Fitting an antibody to an ArsR-type protein

The target was an HTH arsR-type domain-containing protein from Actinomycetes: MSNQDACTPGSSPPPLLDADEAAALAAAFKAVGDPTRLRLLHLIAAHDGGEACVCDLTAAFDLAGPTISHHLRVLREAGLVTGDRRGTWIYYRVRPDALAALSRVLLMEGVPA

The starting binder was an antibody Fv: VH: QVQLQESGPGLVKPSETLSLTCTVSGYSITDGGSWNWIRQPFGKGLEWMGYIDYRGDTYFNPSLKNRVTISRDTSKNQFSLKLSSVTAADTAVYYCAREDWDIGLLYWGQGTTVTVSS VL: DIQMTQSPSSLSASVGDRVTITCRASQDISGYLNWYQQKPGKAPKLLIYYTDSLHSGVPSRFSGSGSGTDYTFTISSLQPEDIATYFCQQYLMLPLTFGGGTKLEIK

Predicted structure:
């Protein structure tokens, strides 16, 4: 099939993913592209109410190398988690809007199955 | 920019109640964070006394909890410390500070010296 | 309560020296450890949070490391303006607790 007749002037090309949006999504994918951080994110989301006490997160992981706080900071800086202190402990929550944005990009609606 | 400023009497007599107020500007004390009191005797280490959080819940150092009350006045964007039954051991510089859960004690007041003396 | 043991309590070094300060927690604090600088008559200033993250505007000569119970603060090349007392502080759980401090002086 030839595209030479398809180069008709005046047609709008498909929108390119915004450069700033692409950079933010890439940073988020990089943050979840680690086995420990993926397991952390999943564990936080699996707790009742979508919130996990840092005490449960530290108890679940026997970490060599980077600490639990390092991984949670990377997830927070990527916009994938938030939290606050409630009494003795810090509680973490996933950001559902951020996860949805990653899912939408991966679906790639224009790609034949 | 978030700013915190301590105010209150610099001299308190033994057995009386020390009372300090922290005035917060640039951020509402009901929007987030925990709002802490920390003290430092001259030439010594820092002691966390307690906080009141953005929801109004209070938490105190167990070593001090029977003597410490922390409250807030949201209309003035202030939070306050009362320390009862003071002795010379309570002479210190008193700081107010905001804890950001993801960073720690980032915003501090300049500190106010309280001397307990007859 | 988590006790923070900081050493040394005082330290004297020359400009350009590498300076190392240590903190030990009485139990695992999972990297929830900050370092503060306090100059005479001033409030503490946050330098490092999450064990090794430099706060905005902090010079790169400052660094932190550690895990579990053992944490280290380093100044790679001591400068005259670094004269201060340095404190570690854990924030994993309440009560928030501080190390006893290290008074740093220039020889």
């Amino acid at each position: 099939m030839s595209n030479q007749d398809a180069c008709t002037p005046g047609s709008s090309p498909p929108p390119l993913l915004d450069a700033d949006e692409a950079a933010a999504l890439a940073a988020a994918f990089k943050a979840v592209g680690d086995p420990t951080r993926l397991r952390l994110l999943h564990l936080i989301a699996a707790h009742d109410g979508g919130e996990a006490c840092v005490c449960d997160l530290t108890a679940a992981f026997d970490l060599a190398g980077p600490t639990i706080s390092h991984h949670l900071r990377v997830l927070r800086e990527a916009g994938l988690v938030t939290g606050d202190r409630r009494g003795t402990w810090i509680y973490y929550r996933v950001r559902p809007d951020a996860l949805a944005a990653l899912s939408r990009v991966l679906l790639m609606e224009g790609v034949p199955a | 920019q978030v700013q915190l400023q301590e105010s209150g009497p610099g001299l308190v007599k033994p057995s009386e109640t020390l009372s300090l107020t922290c005035t917060v500007s640039g951020y509402s004390i009901t929007d987030g964070g925990s709002w802490n009191w920390i003290r430092q005797p001259f030439g010594k280490g820092l002691e966390w006394m307690g906080y009141i959080d953005y929801r109004g819940d209070t938490y105190f150092n167990p070593s001090l909890k029977n003597r410490v009350t922390i409250s807030r006045d949201t209309s003035k964007n202030q939070f306050s410390l009362k320390l009862s039954s003071v002795t010379a051991a309570d002479t210190a510089v008193y700081y107010c500070a905001r804890e950001d859960w993801d960073i720690g004690l980032l915003y501090w007041g300049q500190g106010t010296t309280v001397t307990v003396s007859s | 309560d988590i006790q923070m043991t900081q050493s040394p309590s005082s330290l004297s070094a020359s400009v350009g020296d590498r300076v190392t300060i240590t903190c030990r927690a009485s139990q695992d604090i999972s990297g929830y450890l900050n370092w503060y600088q306090q100059k005479p008559g001033k409030a503490p200033k946050l330098l490092i949070y999450y064990t090794d993250s430099l706060h905005s505007g902090v010079p790169s000569r400052f660094s932190g490391s550690g895990s579990g119970t053992d944490y280290t603060f380093t100044i790679s090349s001591l400068q005259p303006e670094d004269i201060a007392t340095y404190f570690c502080q854990q924030y994993l759980m309440l009560p928030l607790t501080f190390g006893g401090g290290t008074k740093l002086e220039i020889k």

The site spanned a helical face bearing Val54, Thr58, Ser69, Arg73 and Arg76, and a hairpin from Gly83 to Tyr92. The heavy chain met Arg76 and the hairpin around Asp84 and Arg85, while the light chain reached from the hairpin's tip across the helices. Below, antibody residues are marked heavy or light and numbered sequentially along each chain; unmarked residues are the target's.

Nothing was measured in a lab: all structures and binding effects were computational predictions. Each step mutated the best design so far, the incumbent, and was compared with it.

The first step was heavy Asp53Gly, in CDR-H2, where the aspartate only grazed Arg85. The mutation was predicted to diminish binding. Glycine made no lasting target contact, and light-chain contacts with Ser69 shifted. Losing a negative charge near an arginine, or loosening the loop, may have been the cost.

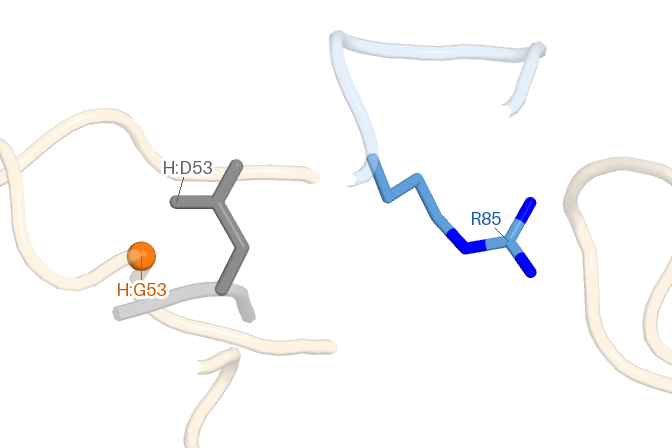
Heavy Asp53Gly near Arg85, with the old side chain in gray, the new in orange and target residues in blue. In every panel, a dashed line is a polar contact in that particular model; the text counts only contacts that most of the models share.

Step two combined heavy Tyr51Phe, light Tyr32Ser and light Thr51Ser. Heavy Tyr51 had rested on Arg85 and hydrogen-bonded to the Gly87 backbone. Light Tyr32 had covered Val54, Ser69 and Ile90 and bonded to Tyr92, while light Thr51 stood clear. This variant was expected to be a weaker binder. Phenylalanine kept the packing but lacked the bonding hydroxyl, and light Ser32 hardly reached Ser69. Uncovering that partly hydrophobic patch seemed the likeliest cause, though it was not isolated.

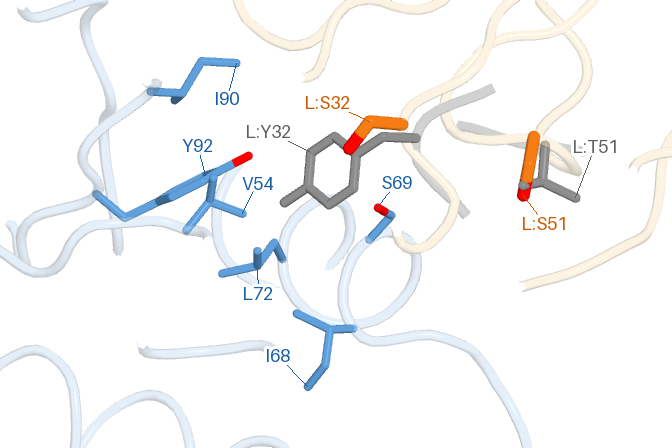
Light Tyr32Ser and Thr51Ser, with target Val54, Ile68, Ser69, Leu72, Ile90 and Tyr92.

Next came heavy Glu99Tyr, light Thr51Ala and light Tyr91Leu. Heavy Glu99, in CDR-H3, had formed a salt bridge with Arg85. Light Tyr91 had lain against Ile90 and bonded to Arg85 through its backbone; light Thr51 had no steady partner. Predicted binding fell sharply. The complex could not be placed reliably, so no new contacts could be read, but disturbing two neighbors of Arg85 at once was a plausible cause.

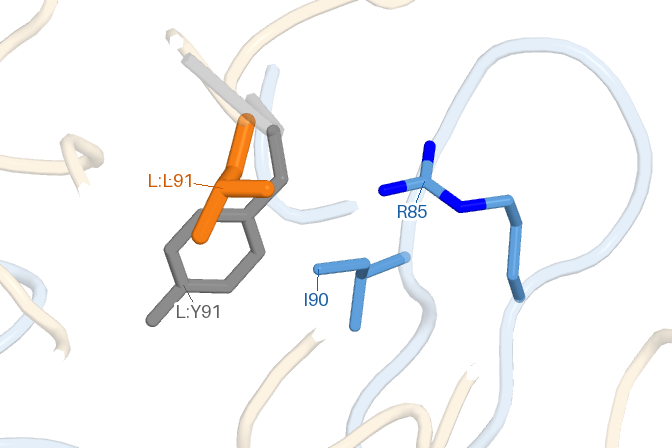
Light Tyr91Leu beside Arg85 and Ile90, with the variant laid onto the earlier design's pose.

Step four altered CDR-H2 with heavy Tyr51Phe, Tyr54Ala and Arg55Leu. The first tyrosine had contacted Arg85 and Gly87, the second had hydrogen-bonded to Asp84, and the arginine had paired with Asp84 despite the like charge of Arg86 nearby. The result was expected to be a much weaker binder. The loop lost its hold on Asp84 and its bond from heavy position 51 to Gly87, and heavy Trp101 slipped off Ile90 and Tyr92. Stripping so many polar groups probably unsettled the whole pose.

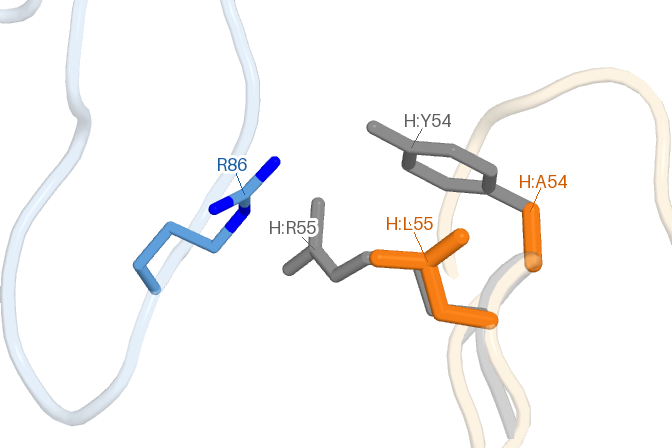
Heavy Arg55Leu and Tyr54Ala near Arg86, with the old binder laid onto the new pose.

In step five, light Tyr50Asn replaced a CDR-L2 ring that had leaned on Ser69 and Arg73. This was predicted to boost binding, and the variant became the incumbent. Asparagine still touched both residues and added a hydrogen bond to Ser69. A compact amide apparently suited this polar stretch of helix better than a ring.

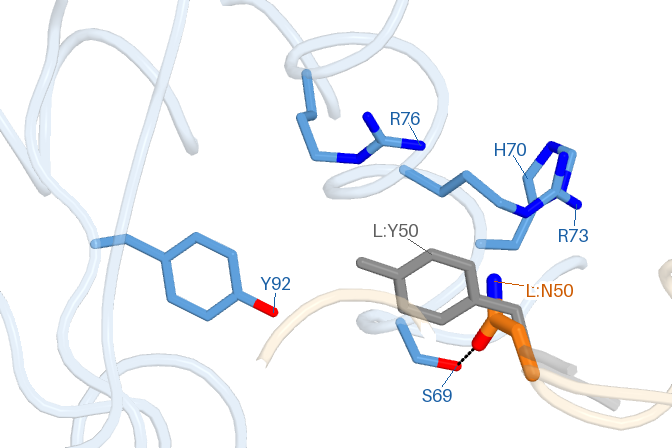
Light Tyr50Asn, with target Ser69, His70, Arg73, Arg76 and Tyr92.

Light Ser30Tyr followed, in CDR-L1, where serine had bonded to Ser69 through its backbone. The variant was expected to be a stronger binder and was carried forward. Backbone bonding to Ser69 persisted while the new ring settled against Thr58, so the gain probably came from covering additional surface.

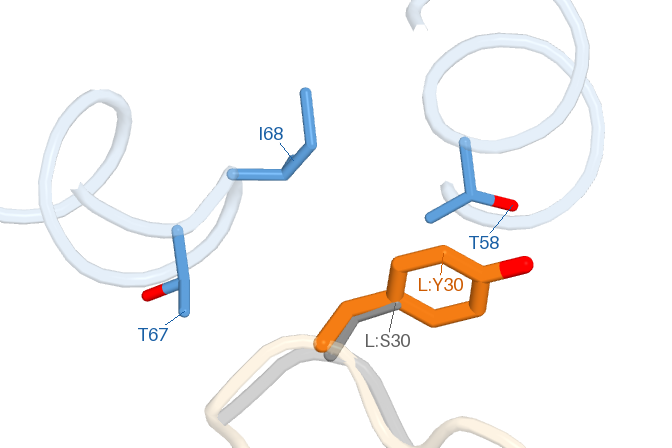
Light Ser30Tyr, with target Thr58, Thr67 and Ile68.

Step seven tried heavy Tyr54Lys, removing the tyrosine that packed against and bonded to Asp84. Predicted binding was essentially unchanged, and the incumbent stayed. Lysine found no steady partner, even with an acid close by. The tyrosine's contacts thus looked dispensable, hinting that the other mutations had mattered more in step four.

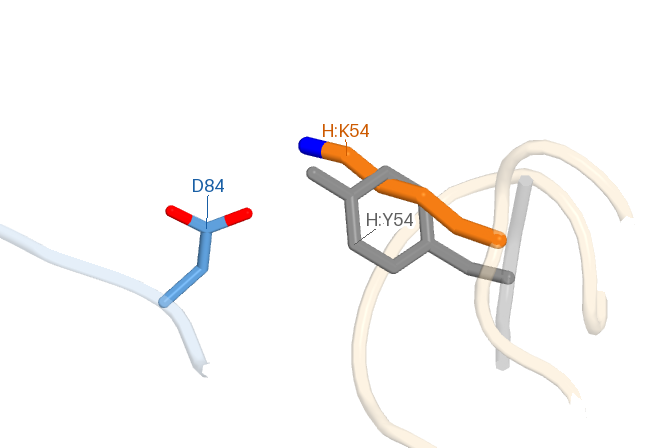
Heavy Tyr54Lys near Asp84.

Step eight brought in light Tyr32Trp, Leu92Tyr and Leu94His. The tyrosine had covered the patch around Val54 and Ile90. In CDR-L3, light Leu92 had touched Val54 and Trp89, and light Leu94 had lain along Arg85, Gly87 and Thr88. The trio was expected to bind about as well as the incumbent and was not kept. Tryptophan extended to Ile68 and Leu72, the new tyrosine bonded to Thr58, and histidine bonded to Arg85. However, the bond to Tyr92 disappeared and light Tyr91 left Ile90, so gains and losses may have cancelled.

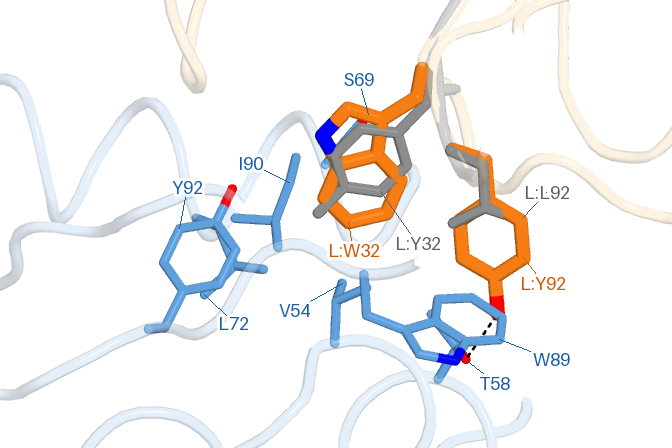
Light Tyr32Trp and Leu92Tyr, with target Val54, Thr58, Ser69, Leu72, Trp89, Ile90 and Tyr92.

Heavy Glu99Trp then changed the salt-bridge partner of Arg85 on its own. It was predicted to diminish binding severely. Tryptophan made no stable target contact, and nearby heavy Trp101 lost its packing on Arg76 and Thr82. A bulky, uncharged ring probably distorted CDR-H3 as well as removing the charge pair, which would also fit the tyrosine in step three.

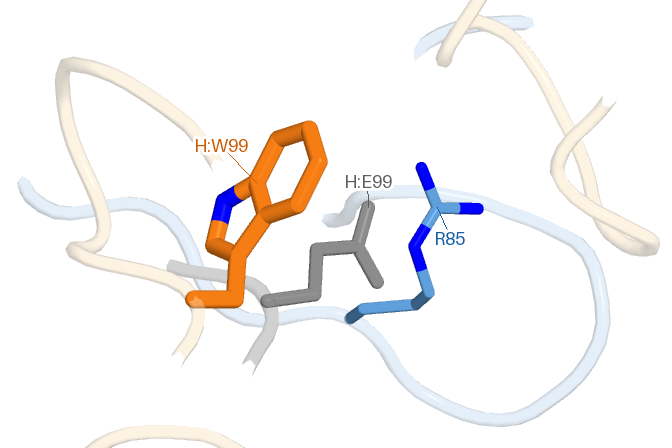
Heavy Glu99Trp near Arg85.

Step ten was light Tyr49Val, at a framework residue that merely brushed Arg73 and Glu77. It made little difference to predicted binding and was set aside. Valine did not reach the target, and light Ser53 lost its bond to Arg73, suggesting that neither contact had contributed much.

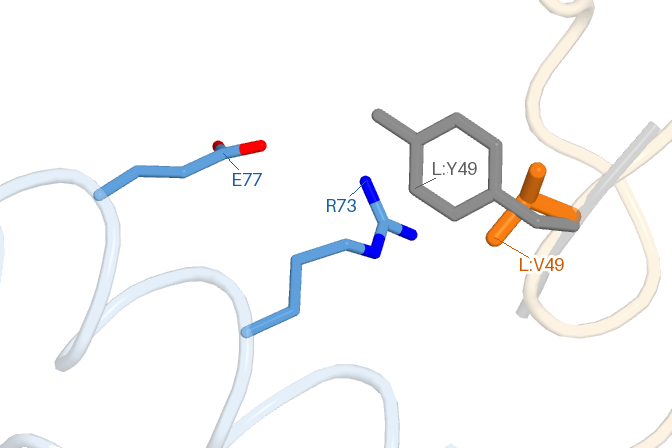
Light Tyr49Val near Arg73 and Glu77.

Step eleven reworked CDR-L3 with light Leu92Val, Leu94Tyr and Leu96Phe. These leucines had, respectively, touched Val54 and Trp89, lined the hairpin's tip, and skimmed Arg85. A far weaker binder was expected. Valine kept Trp89 but lost Val54. Both new rings pressed on Arg85, while heavy Tyr51 lost its contacts with Arg85 and Gly87. Crowding around the arginine may have displaced the heavy chain.

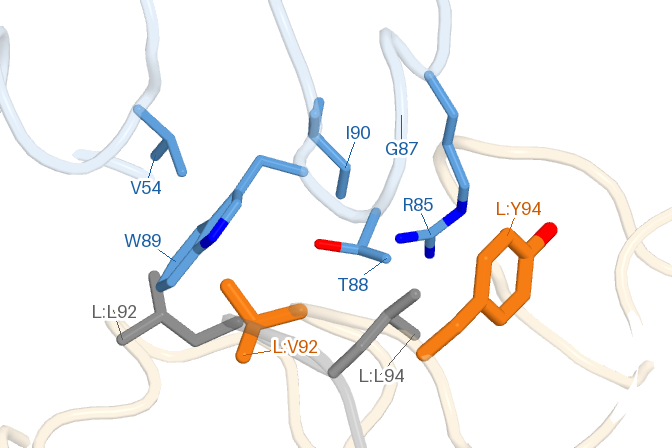
Light Leu94Tyr and Leu92Val, with target Val54, Arg85, Gly87, Thr88, Trp89 and Ile90.

Step twelve joined heavy Glu99Asp with light Asn50Tyr and Met93Gln. The glutamate had paired with Arg85, the asparagine had bonded to Ser69, and the methionine had rested on Thr88 and Trp89. Together they were predicted to diminish binding. The shorter acid fell short of Arg85, tyrosine gave up the Ser69 bond, and glutamine kept only Trp89. Undoing step five probably explained at least part of the loss.

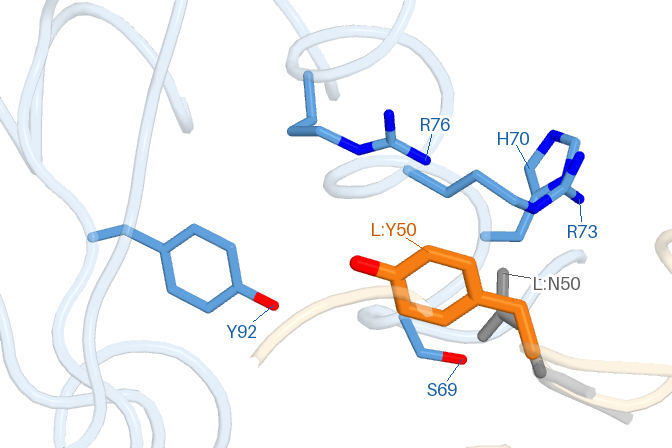
Light Asn50Tyr, with target Ser69, His70, Arg73, Arg76 and Tyr92.

Heavy Ile103Lys, light Tyr49Val and light Ser53Asp made up step thirteen. The isoleucine had no regular target contact, the tyrosine skirted Arg73 and Glu77, and the serine hydrogen-bonded to Arg73. This combination was expected to be a stronger binder, and it became the incumbent. Light Asp53 lay against Arg73, and light Asn50 gained hydrogen bonds to it. A more acidic, polar setting for that arginine may have helped, but the contacts explained the gain only partly. Heavy Lys103 sat near Arg76 and light Asp53 near Glu77, both like-charge pairings, while heavy Glu99 lost its salt bridge and heavy Tyr51 its Gly87 bond.

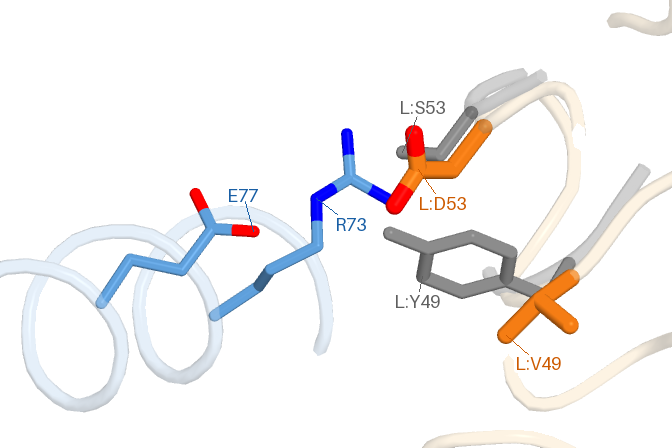
Light Ser53Asp and Tyr49Val near Arg73 and Glu77.

Step fourteen applied light Val49Gln, Asn50Glu and Leu94Asn. Valine had only just reached Arg73, asparagine had bonded to Ser69 and Arg73, and leucine had packed along Arg85, Gly87 and Thr88. The set was predicted to diminish binding. Glutamine made no lasting contact, though glutamate formed a salt bridge with Arg73 and heavy Glu99 regained its own. Light Asn94 bonded to the Gly87 backbone but lost the leucine's packing. That loss, or too many acids in CDR-L2, may have outweighed the new polar contacts.

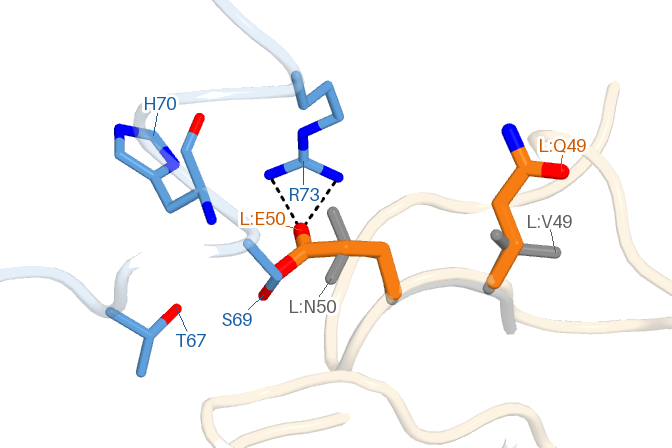
Light Asn50Glu and Val49Gln, with target Thr67, Ser69, His70 and Arg73.

Step fifteen repeated heavy Tyr54Lys on the newer incumbent, where the tyrosine still bonded to Asp84. Expected binding stayed about level, so it was not adopted. Lysine again engaged nothing steadily, and contacts around Arg85 and Gly87 were traded with no apparent net benefit.

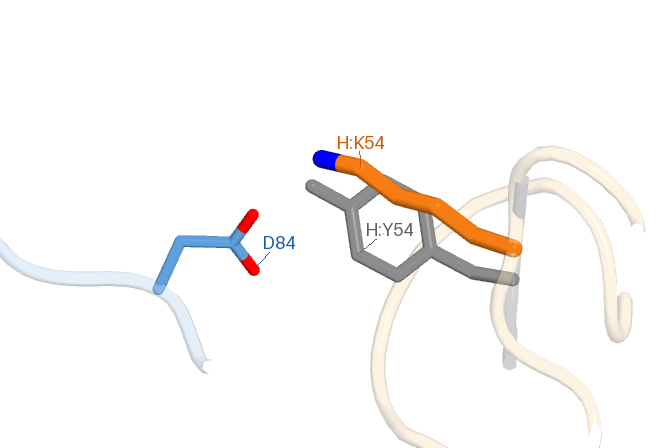
Heavy Tyr54Lys beside Asp84.

The best design overall came from step thirteen and carried heavy Ile103Lys with light Ser30Tyr, Tyr49Val, Tyr50Asn and Ser53Asp. Its interface was confidently modelled, and it was expected to be a much stronger binder than the start: VH: QVQLQESGPGLVKPSETLSLTCTVSGYSITDGGSWNWIRQPFGKGLEWMGYIDYRGDTYFNPSLKNRVTISRDTSKNQFSLKLSSVTAADTAVYYCAREDWDKGLLYWGQGTTVTVSS VL: DIQMTQSPSSLSASVGDRVTITCRASQDIYGYLNWYQQKPGKAPKLLIVNTDDLHSGVPSRFSGSGSGTDYTFTISSLQPEDIATYFCQQYLMLPLTFGGGTKLEIK

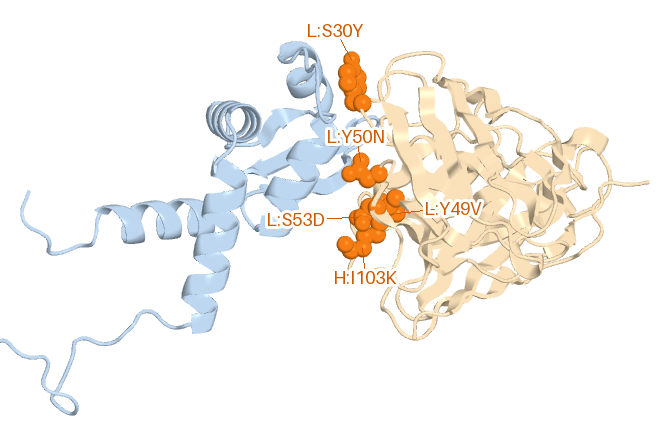
The whole final complex, with the target in pale blue, the binder in pale orange and side chains that differ from the start as orange spheres.

On the helices, the predictions favored a tyrosine at light 30 to cover Thr58 and a small amide at light 50 to bond with Ser69 and Arg73. Light Asp52 and Asp53 gave Arg73 acidic company, although the latter was only tried alongside other mutations. An aromatic at light 32 over Val54 and Ile90 also appeared preferable. Heavy Trp101, spanning Arg76 and the hairpin, and heavy Asp102, paired with Arg76, were central contacts but were never varied.

At the hairpin, the predictions favored keeping heavy Arg55 opposite Asp84 and hydrophobic residues at light 92 to 94 against Trp89 and the turn. They also favored retaining heavy Asp53 and Glu99 near Arg85, even though the glutamate's salt bridge came and went. Heavy 54 and light 49 tolerated substitution. The changes to avoid were a large ring at heavy 99, stripping the polar groups from CDR-H2, and crowding Arg85 with several aromatics.